The target in these notes is the YlxR domain-containing protein, and the binder is a small helical protein of 88 residues. Both chains are numbered from their first residue.

Target sequence: MEPVRTCVGCRARAPRSALLRVVSIDSILVPDERATMPGRGAWVHKTPACVDTALRRRAFVRALRVSGPLDAQTLENRLNGYGNKVNGSK

Starting binder: DEREYIRRALEDPDYLIIFVARLMKAAREAKSPEALSEVIRAFEEVAKEVEDERIKEILNRFINYLRENRGGGASKKDLREFIDFLLQ

Computed backbone of the complex, before any changes:
């Protein structure tokens, strides 16, 4: 059956197809919508709530095994394209 | 390997992003003019094979940036803008 992954935001398990893969490229969080980019990835629901929670918890740093601050602008901008802007939650 | 990334990069913007990011990192870490020249040559090979003229122009701007900055590398802001363009 389809692999299951844990959303790094809400910690719920979901089929891989229900989640967005995110990779770190030079400390930039990049959405990997087709899950084709090589390297380590983290999985998160395509919602502002889950992404914002993951950012607050520093879950991407831990899951991607990277150091230093991560630039979330590309990821947040992409979520705005799906609907509402992530940081619009204030 | 590098040939696999190039082949996929020409067909898939996700792989182009990774390829460019790896080259920009290698340029920042280059410790000799020879190492930097190898990075620039790799950029040029991909730029030559890319069919989309807008992407080709962007790649050429990165190449020129690397030549002018002598291993200072492109800024992270420049890489993010490239990524944003390809993901649209």

The starting design sat on the target with two of its helices, helix 2 and helix 5. On helix 2, the binder's Asp14 formed a salt bridge with target Arg34 and a hydrogen bond to target Thr36, although it also lay near the like-charged target Asp32. Binder Asp12, in the loop just before, paired with Arg34 too. Binder Tyr15 and Ile18 covered a greasy patch around target Pro38, and binder Arg28 paired with target Asp26. On helix 5, binder Lys76, Leu79, Ile83 and Leu87 lined up along target residues Ile28, Val30 and Pro31, while binder Arg80 formed a salt bridge with target Asp71. Nothing here was measured in a laboratory: the structures, and every effect on binding, are a model's predictions. Each step altered the best design so far, called the parent sequence.

The first step combined R22E/R80K. In the parent sequence, binder Arg22 only grazed target Pro38, while binder Arg80 held target Asp71 by a salt bridge and lay against target Gln73. The pair was predicted to bind about as tightly as the parent sequence, which was kept. Glu22 met nothing on the target. Lys80 preserved the salt bridge with Asp71, hydrogen-bonded to Gln73 and reached Ile28, probably because lysine carries the same positive charge as arginine.

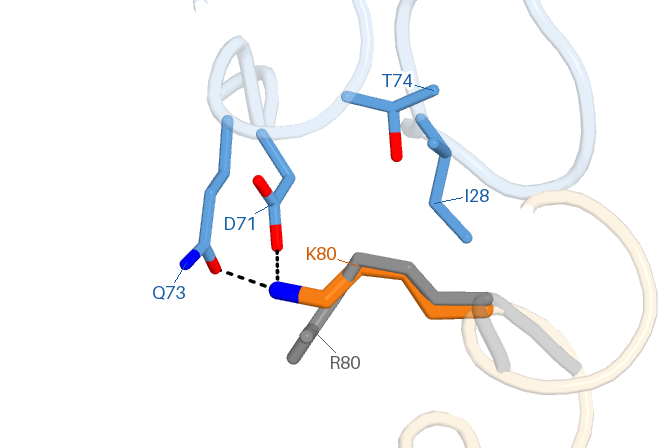
Close-up of R80K, with the old side chain gray, the new one orange and the target's Ile28, Asp71, Gln73 and Thr74 blue. Throughout, dashed lines are the polar contacts of just the one model drawn; only those that persist from model to model count as bonds in the text.

Next came L79E/D84N. Binder Leu79 rested on target Asp26 and Ile28, and binder Asp84 hydrogen-bonded to target Thr74. Again the model saw no real change in binding, and the parent sequence stayed. Glu79 put a negative charge near Asp26, but binder Lys76 now formed a salt bridge with that same aspartate, which may have offset the cost. Asn84 kept the contacts of Asp84.

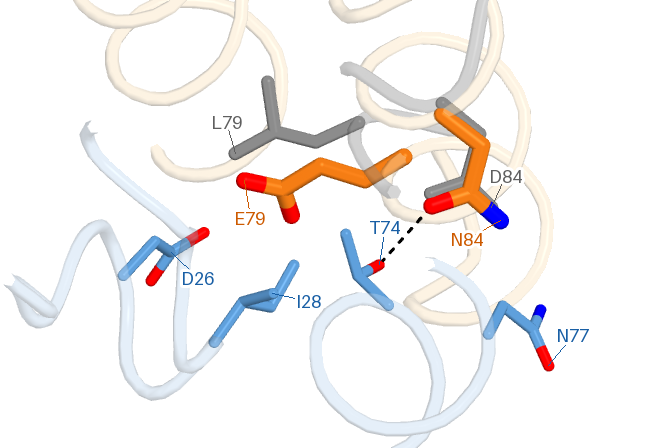
Close-up of L79E and D84N, with the target's Asp26, Ile28, Thr74 and Asn77.

The third step, Y15Q/I18V, worked on the greasy patch of helix 2. Binder Tyr15 leaned on target Pro38, and binder Ile18 touched target Ile25, Met37 and Pro38. The double mutant was predicted to bind more tightly, and it became the new parent sequence. Gln15 made a hydrogen bond to the backbone of target Thr36, while the smaller Val18 kept Met37 and Pro38 but let go of Ile25. The new hydrogen bond may explain the gain, though the two mutations were not separated.

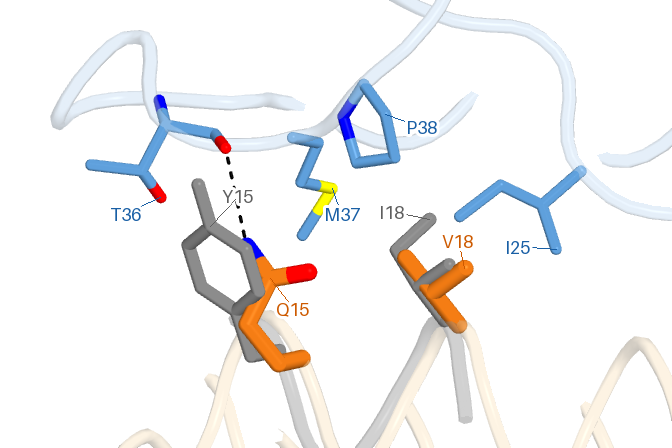
Close-up of Y15Q and I18V, with the target's Ile25, Thr36, Met37 and Pro38.

R80N returned to the arginine that bridged to target Asp71 and lay along Gln73. This single mutation was expected to hurt binding, and the parent sequence was retained. Asn80 hydrogen-bonded to Asp71 and Thr74, and binder Asp84 picked up a hydrogen bond to target Asn77, but binder Leu79 lost its contact with Asp26. The likely reason is charge: asparagine is neutral and cannot form a salt bridge with Asp71.

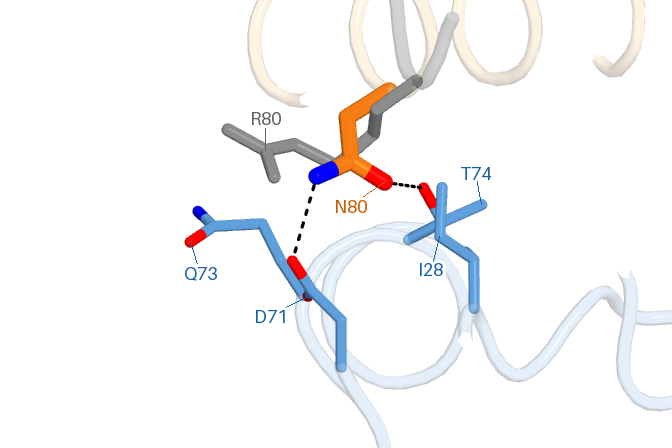
Close-up of R80N, with the target's Ile28, Asp71, Gln73 and Thr74.

Two seemingly gentle mutations followed, D12E/I83L. Binder Asp12 formed a salt bridge with target Arg34, and binder Ile83 sat against target Val30. The pair was predicted to bind far more weakly, so the parent sequence did not change. The model gave no pose reliable enough to read contacts from. Both swaps preserve the general chemistry, so a difference in side-chain shape may matter, but the blame cannot be divided between them.

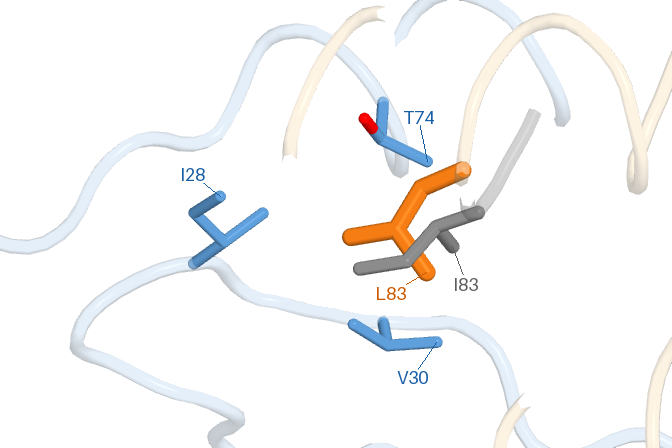
Close-up of I83L, with the target's Ile28, Val30 and Thr74.

D12Y/Q15Y placed two tyrosines side by side on the Arg34 and Thr36 side of the interface. They replaced binder Asp12, with its salt bridge to target Arg34, and binder Gln15, with its hydrogen bond to the backbone of target Thr36. The model expected weaker binding, and the parent sequence was kept. Neither tyrosine held a lasting contact with the target. A neutral ring cannot replace aspartate's charge opposite Arg34, which probably accounts for part of the loss.

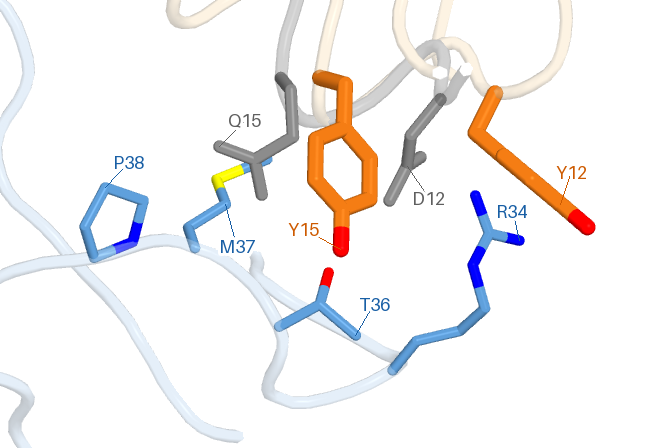
Close-up of D12Y and Q15Y, with the target's Arg34, Thr36, Met37 and Pro38.

I17F enlarged a residue at the margin of the interface, where binder Ile17 lightly brushed target Ile25 and Met37. A large drop in binding was predicted, and the mutation was not carried forward. With no trustworthy pose, the contacts cannot explain the result; one possibility is that the bulkier aromatic ring did not fit.

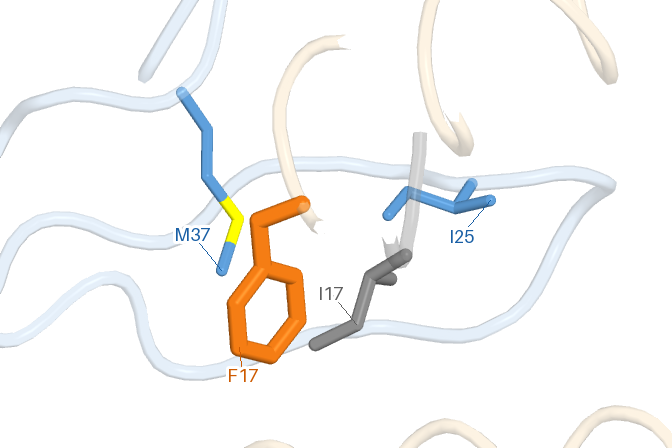
Close-up of I17F, with the target's Ile25 and Met37.

The next step, D14S/A21Q, changed two positions on helix 2. Binder Asp14 had its salt bridge with target Arg34, its hydrogen bond to Thr36 and a contact with Met37, all despite the nearby Asp32. Binder Ala21 just reached target Ile25. Together the mutations were predicted to bind more weakly, and the parent sequence stood. Ser14 kept only Met37, while Gln21 settled more firmly on Ile25. Losing the negative charge opposite Arg34 is a plausible cause, though the share of A21Q is unknown.

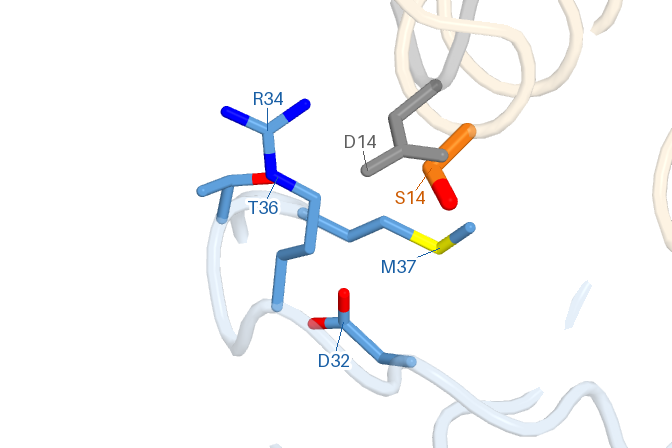
Close-up of D14S, with the target's Asp32, Arg34, Thr36 and Met37.

Q15S/R28I also altered helix 2. Binder Gln15 supplied the hydrogen bond to the backbone of target Thr36, and binder Arg28 a salt bridge with target Asp26. This pair was expected to hurt binding badly, and the parent sequence remained. Ser15 merely skimmed Thr36 and Pro38, Ile28 of the binder found no partner, and binder Asp12 lost its salt bridge with Arg34, though binder Ala21 moved onto Ile25. An uncharged isoleucine cannot pair with Asp26, which likely contributed.

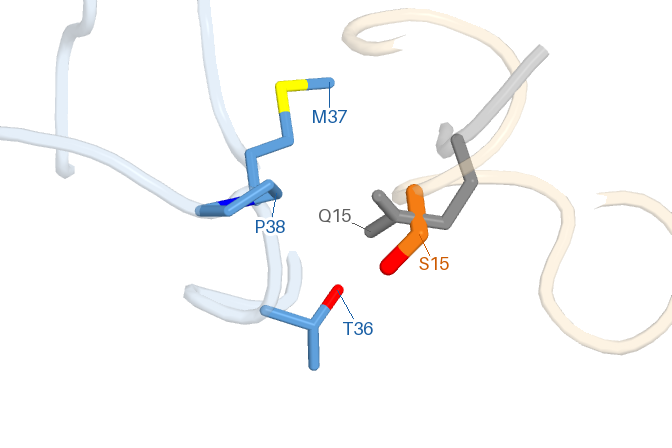
Close-up of Q15S, with the target's Thr36, Met37 and Pro38.

On helix 5, K76Y/L87A came next. Binder Lys76 lay over target Ser27 and Ile28, and binder Leu87 covered target Pro31. Binding was predicted to be far weaker, and the parent sequence was left as it was. No dependable pose emerged, so new contacts cannot be described. Alanine offers much less greasy surface to Pro31 than leucine does, a likely but unisolated part of the problem.

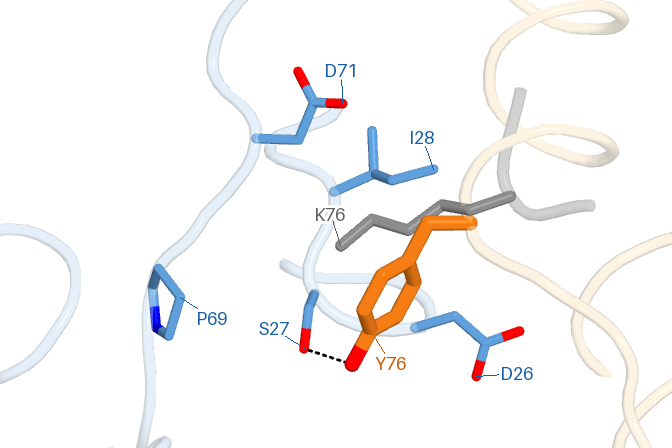
Close-up of K76Y, with the target's Asp26, Ser27, Ile28, Pro69 and Asp71.

D14W tested binder position 14 alone, replacing the aspartate that bridged to target Arg34, hydrogen-bonded to Thr36 and touched Met37. The mutant was predicted to bind more weakly, so Asp14 stayed in the parent sequence. Trp14 spread over Pro31, Asp32, Arg34 and Met37, a broader set of neighbors. That contact apparently did not make up for the lost salt bridge and hydrogen bond.

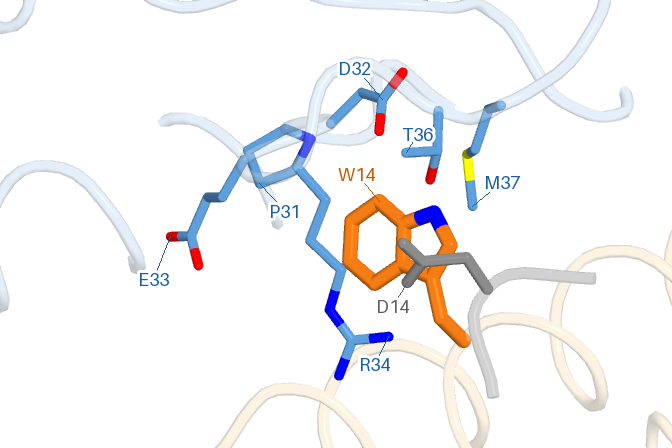
Close-up of D14W, with the target's Pro31, Asp32, Glu33, Arg34, Thr36 and Met37.

L79Y exchanged one large side chain for another at the binder leucine resting on target Asp26 and Ile28. It was expected to hurt, and the parent sequence held. Tyr79 added a contact with Ile25, and binder Ile83 reached Ile28. Yet binder Asp14, on the other helix, lost both its salt bridge with Arg34 and its hydrogen bond to Thr36. The larger ring may have shifted the binder slightly, at the expense of those polar contacts.

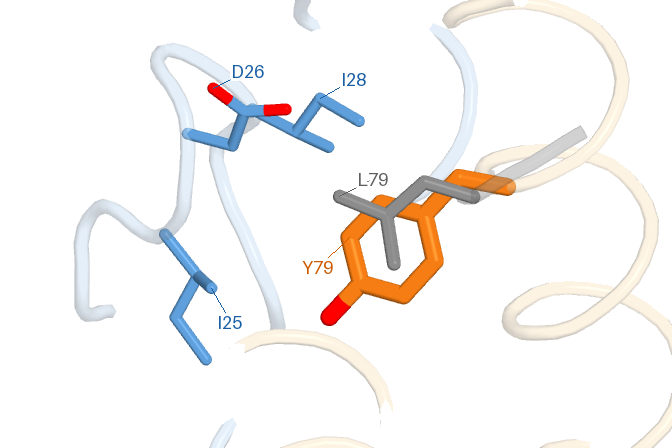
Close-up of L79Y, with the target's Ile25, Asp26 and Ile28.

Q15V isolated binder position 15, where Gln15 hydrogen-bonded to the backbone of target Thr36. The prediction was weaker binding, and glutamine was retained in the parent sequence. Val15 kept no firm contact with the target. Its side chain cannot form hydrogen bonds, which fits the loss.

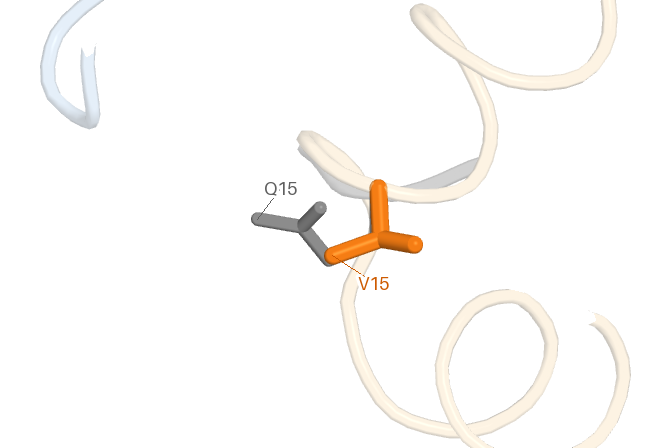
Close-up of Q15V, with the old binder laid onto the new pose; no target residue is close enough to be drawn.

D14E kept the negative charge at binder position 14 but lengthened the side chain. The original Asp14 paired with target Arg34, hydrogen-bonded to Thr36 and touched Met37, with Asp32 nearby. This mutant, too, was predicted to bind more weakly, and the parent sequence was unchanged. Glu14 held Thr36 and Met37 and gained a hydrogen bond to the backbone of target Glu33, while binder Ile83 reached Ile28. The salt bridge with Arg34 was gone, however, so side-chain length seems to matter as well as charge.

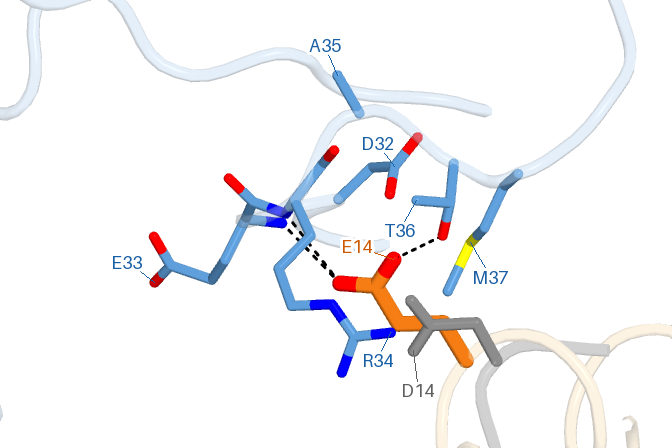
Close-up of D14E, with the target's Asp32, Glu33, Arg34, Ala35, Thr36 and Met37.

K76R/D84N altered two helix 5 positions. Binder Lys76 lay on target Ser27 and Ile28, and binder Asp84 hydrogen-bonded to target Thr74. The combination was predicted to bind more tightly, and it became the new parent sequence. Arg76 stayed on Ile28 and hydrogen-bonded to the backbone of Asp26, Asn84 kept its predecessor's contacts, and binder Arg80 gained a hydrogen bond to Gln73. Arginine has more hydrogen-bonding groups than lysine, which may have helped, but the credit belongs to the pair.

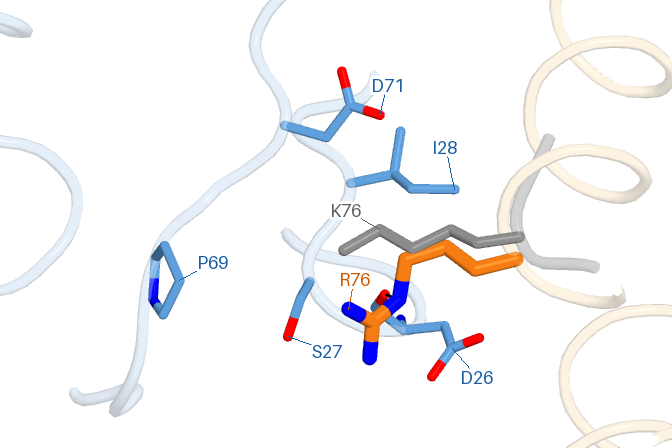
Close-up of K76R, with the target's Asp26, Ser27, Ile28, Pro69 and Asp71.

A74L changed a loop residue just before helix 5; binder Ala74 touched nothing on the target. The mutation was expected to help, and it was carried forward. Leu74 made no lasting target contact either. Binder Ile83 now reached Ile28 as well as Val30, while Asn84 lost its packing against Thr74 but kept the hydrogen bond. These small shifts do not clearly explain the gain.

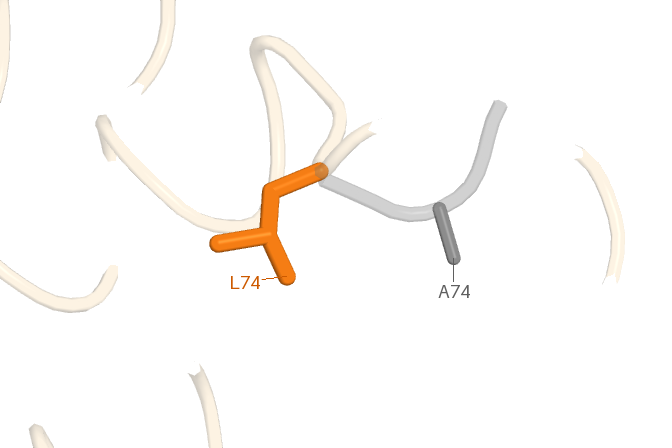
Close-up of A74L, with the old binder laid onto the new pose; no target residue is close enough to be drawn.

That last parent sequence is the overall best. It carries Y15Q, I18V, A74L, K76R and D84N, and is predicted to bind far more tightly than the starting design.

Final design: DEREYIRRALEDPDQLIVFVARLMKAAREAKSPEALSEVIRAFEEVAKEVEDERIKEILNRFINYLRENRGGGLSRKDLREFINFLLQ

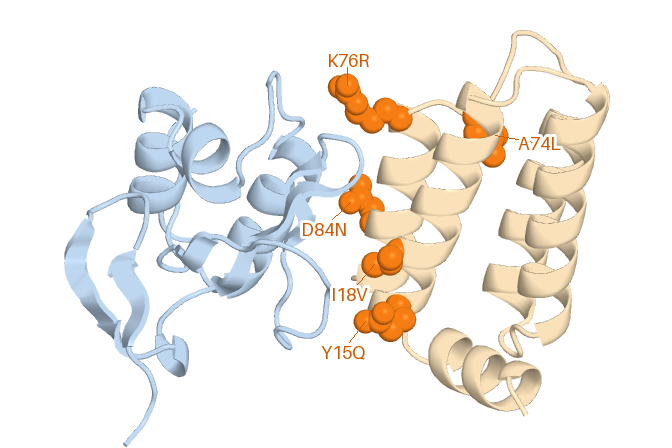
The whole final complex, with the target pale blue, the binder pale orange and the side chains that differ from the start shown as orange spheres.

What does this target want from a binder? The predictions favor matching its charges first. Binder position 14 gives the clearest lesson: opposite target Arg34 and Thr36, aspartate was preferred over tryptophan and glutamate, each tested alone, and over serine, tested with a partner. Position 12 also appears to suit aspartate, though its replacements always came with a second mutation. Near target Asp71, position 80 favors a positive charge: asparagine alone hurt, while lysine, tested alongside R22E, was tolerated. Arginine at 28 likewise suits target Asp26, but its loss was seen only together with Q15S.

At position 15, the predictions favor glutamine, which can hydrogen-bond to the backbone of Thr36; valine alone was worse. Along target Ile28, Val30 and Pro31, they favor greasy side chains of the right shape. Leucine at 79 did better than tyrosine, though glutamate was tolerated beside D84N. Isoleucine at 83 and leucine at 87 are best left alone, with the caution that neither was tested singly. Arginine at 76 and asparagine at 84 are favored as a pair. The things to avoid are extra bulk at position 17, and trading a well-placed charge for more surface contact. Finally, A74L is a reminder that a residue away from the interface can matter in the predictions, even when the contacts do not show why.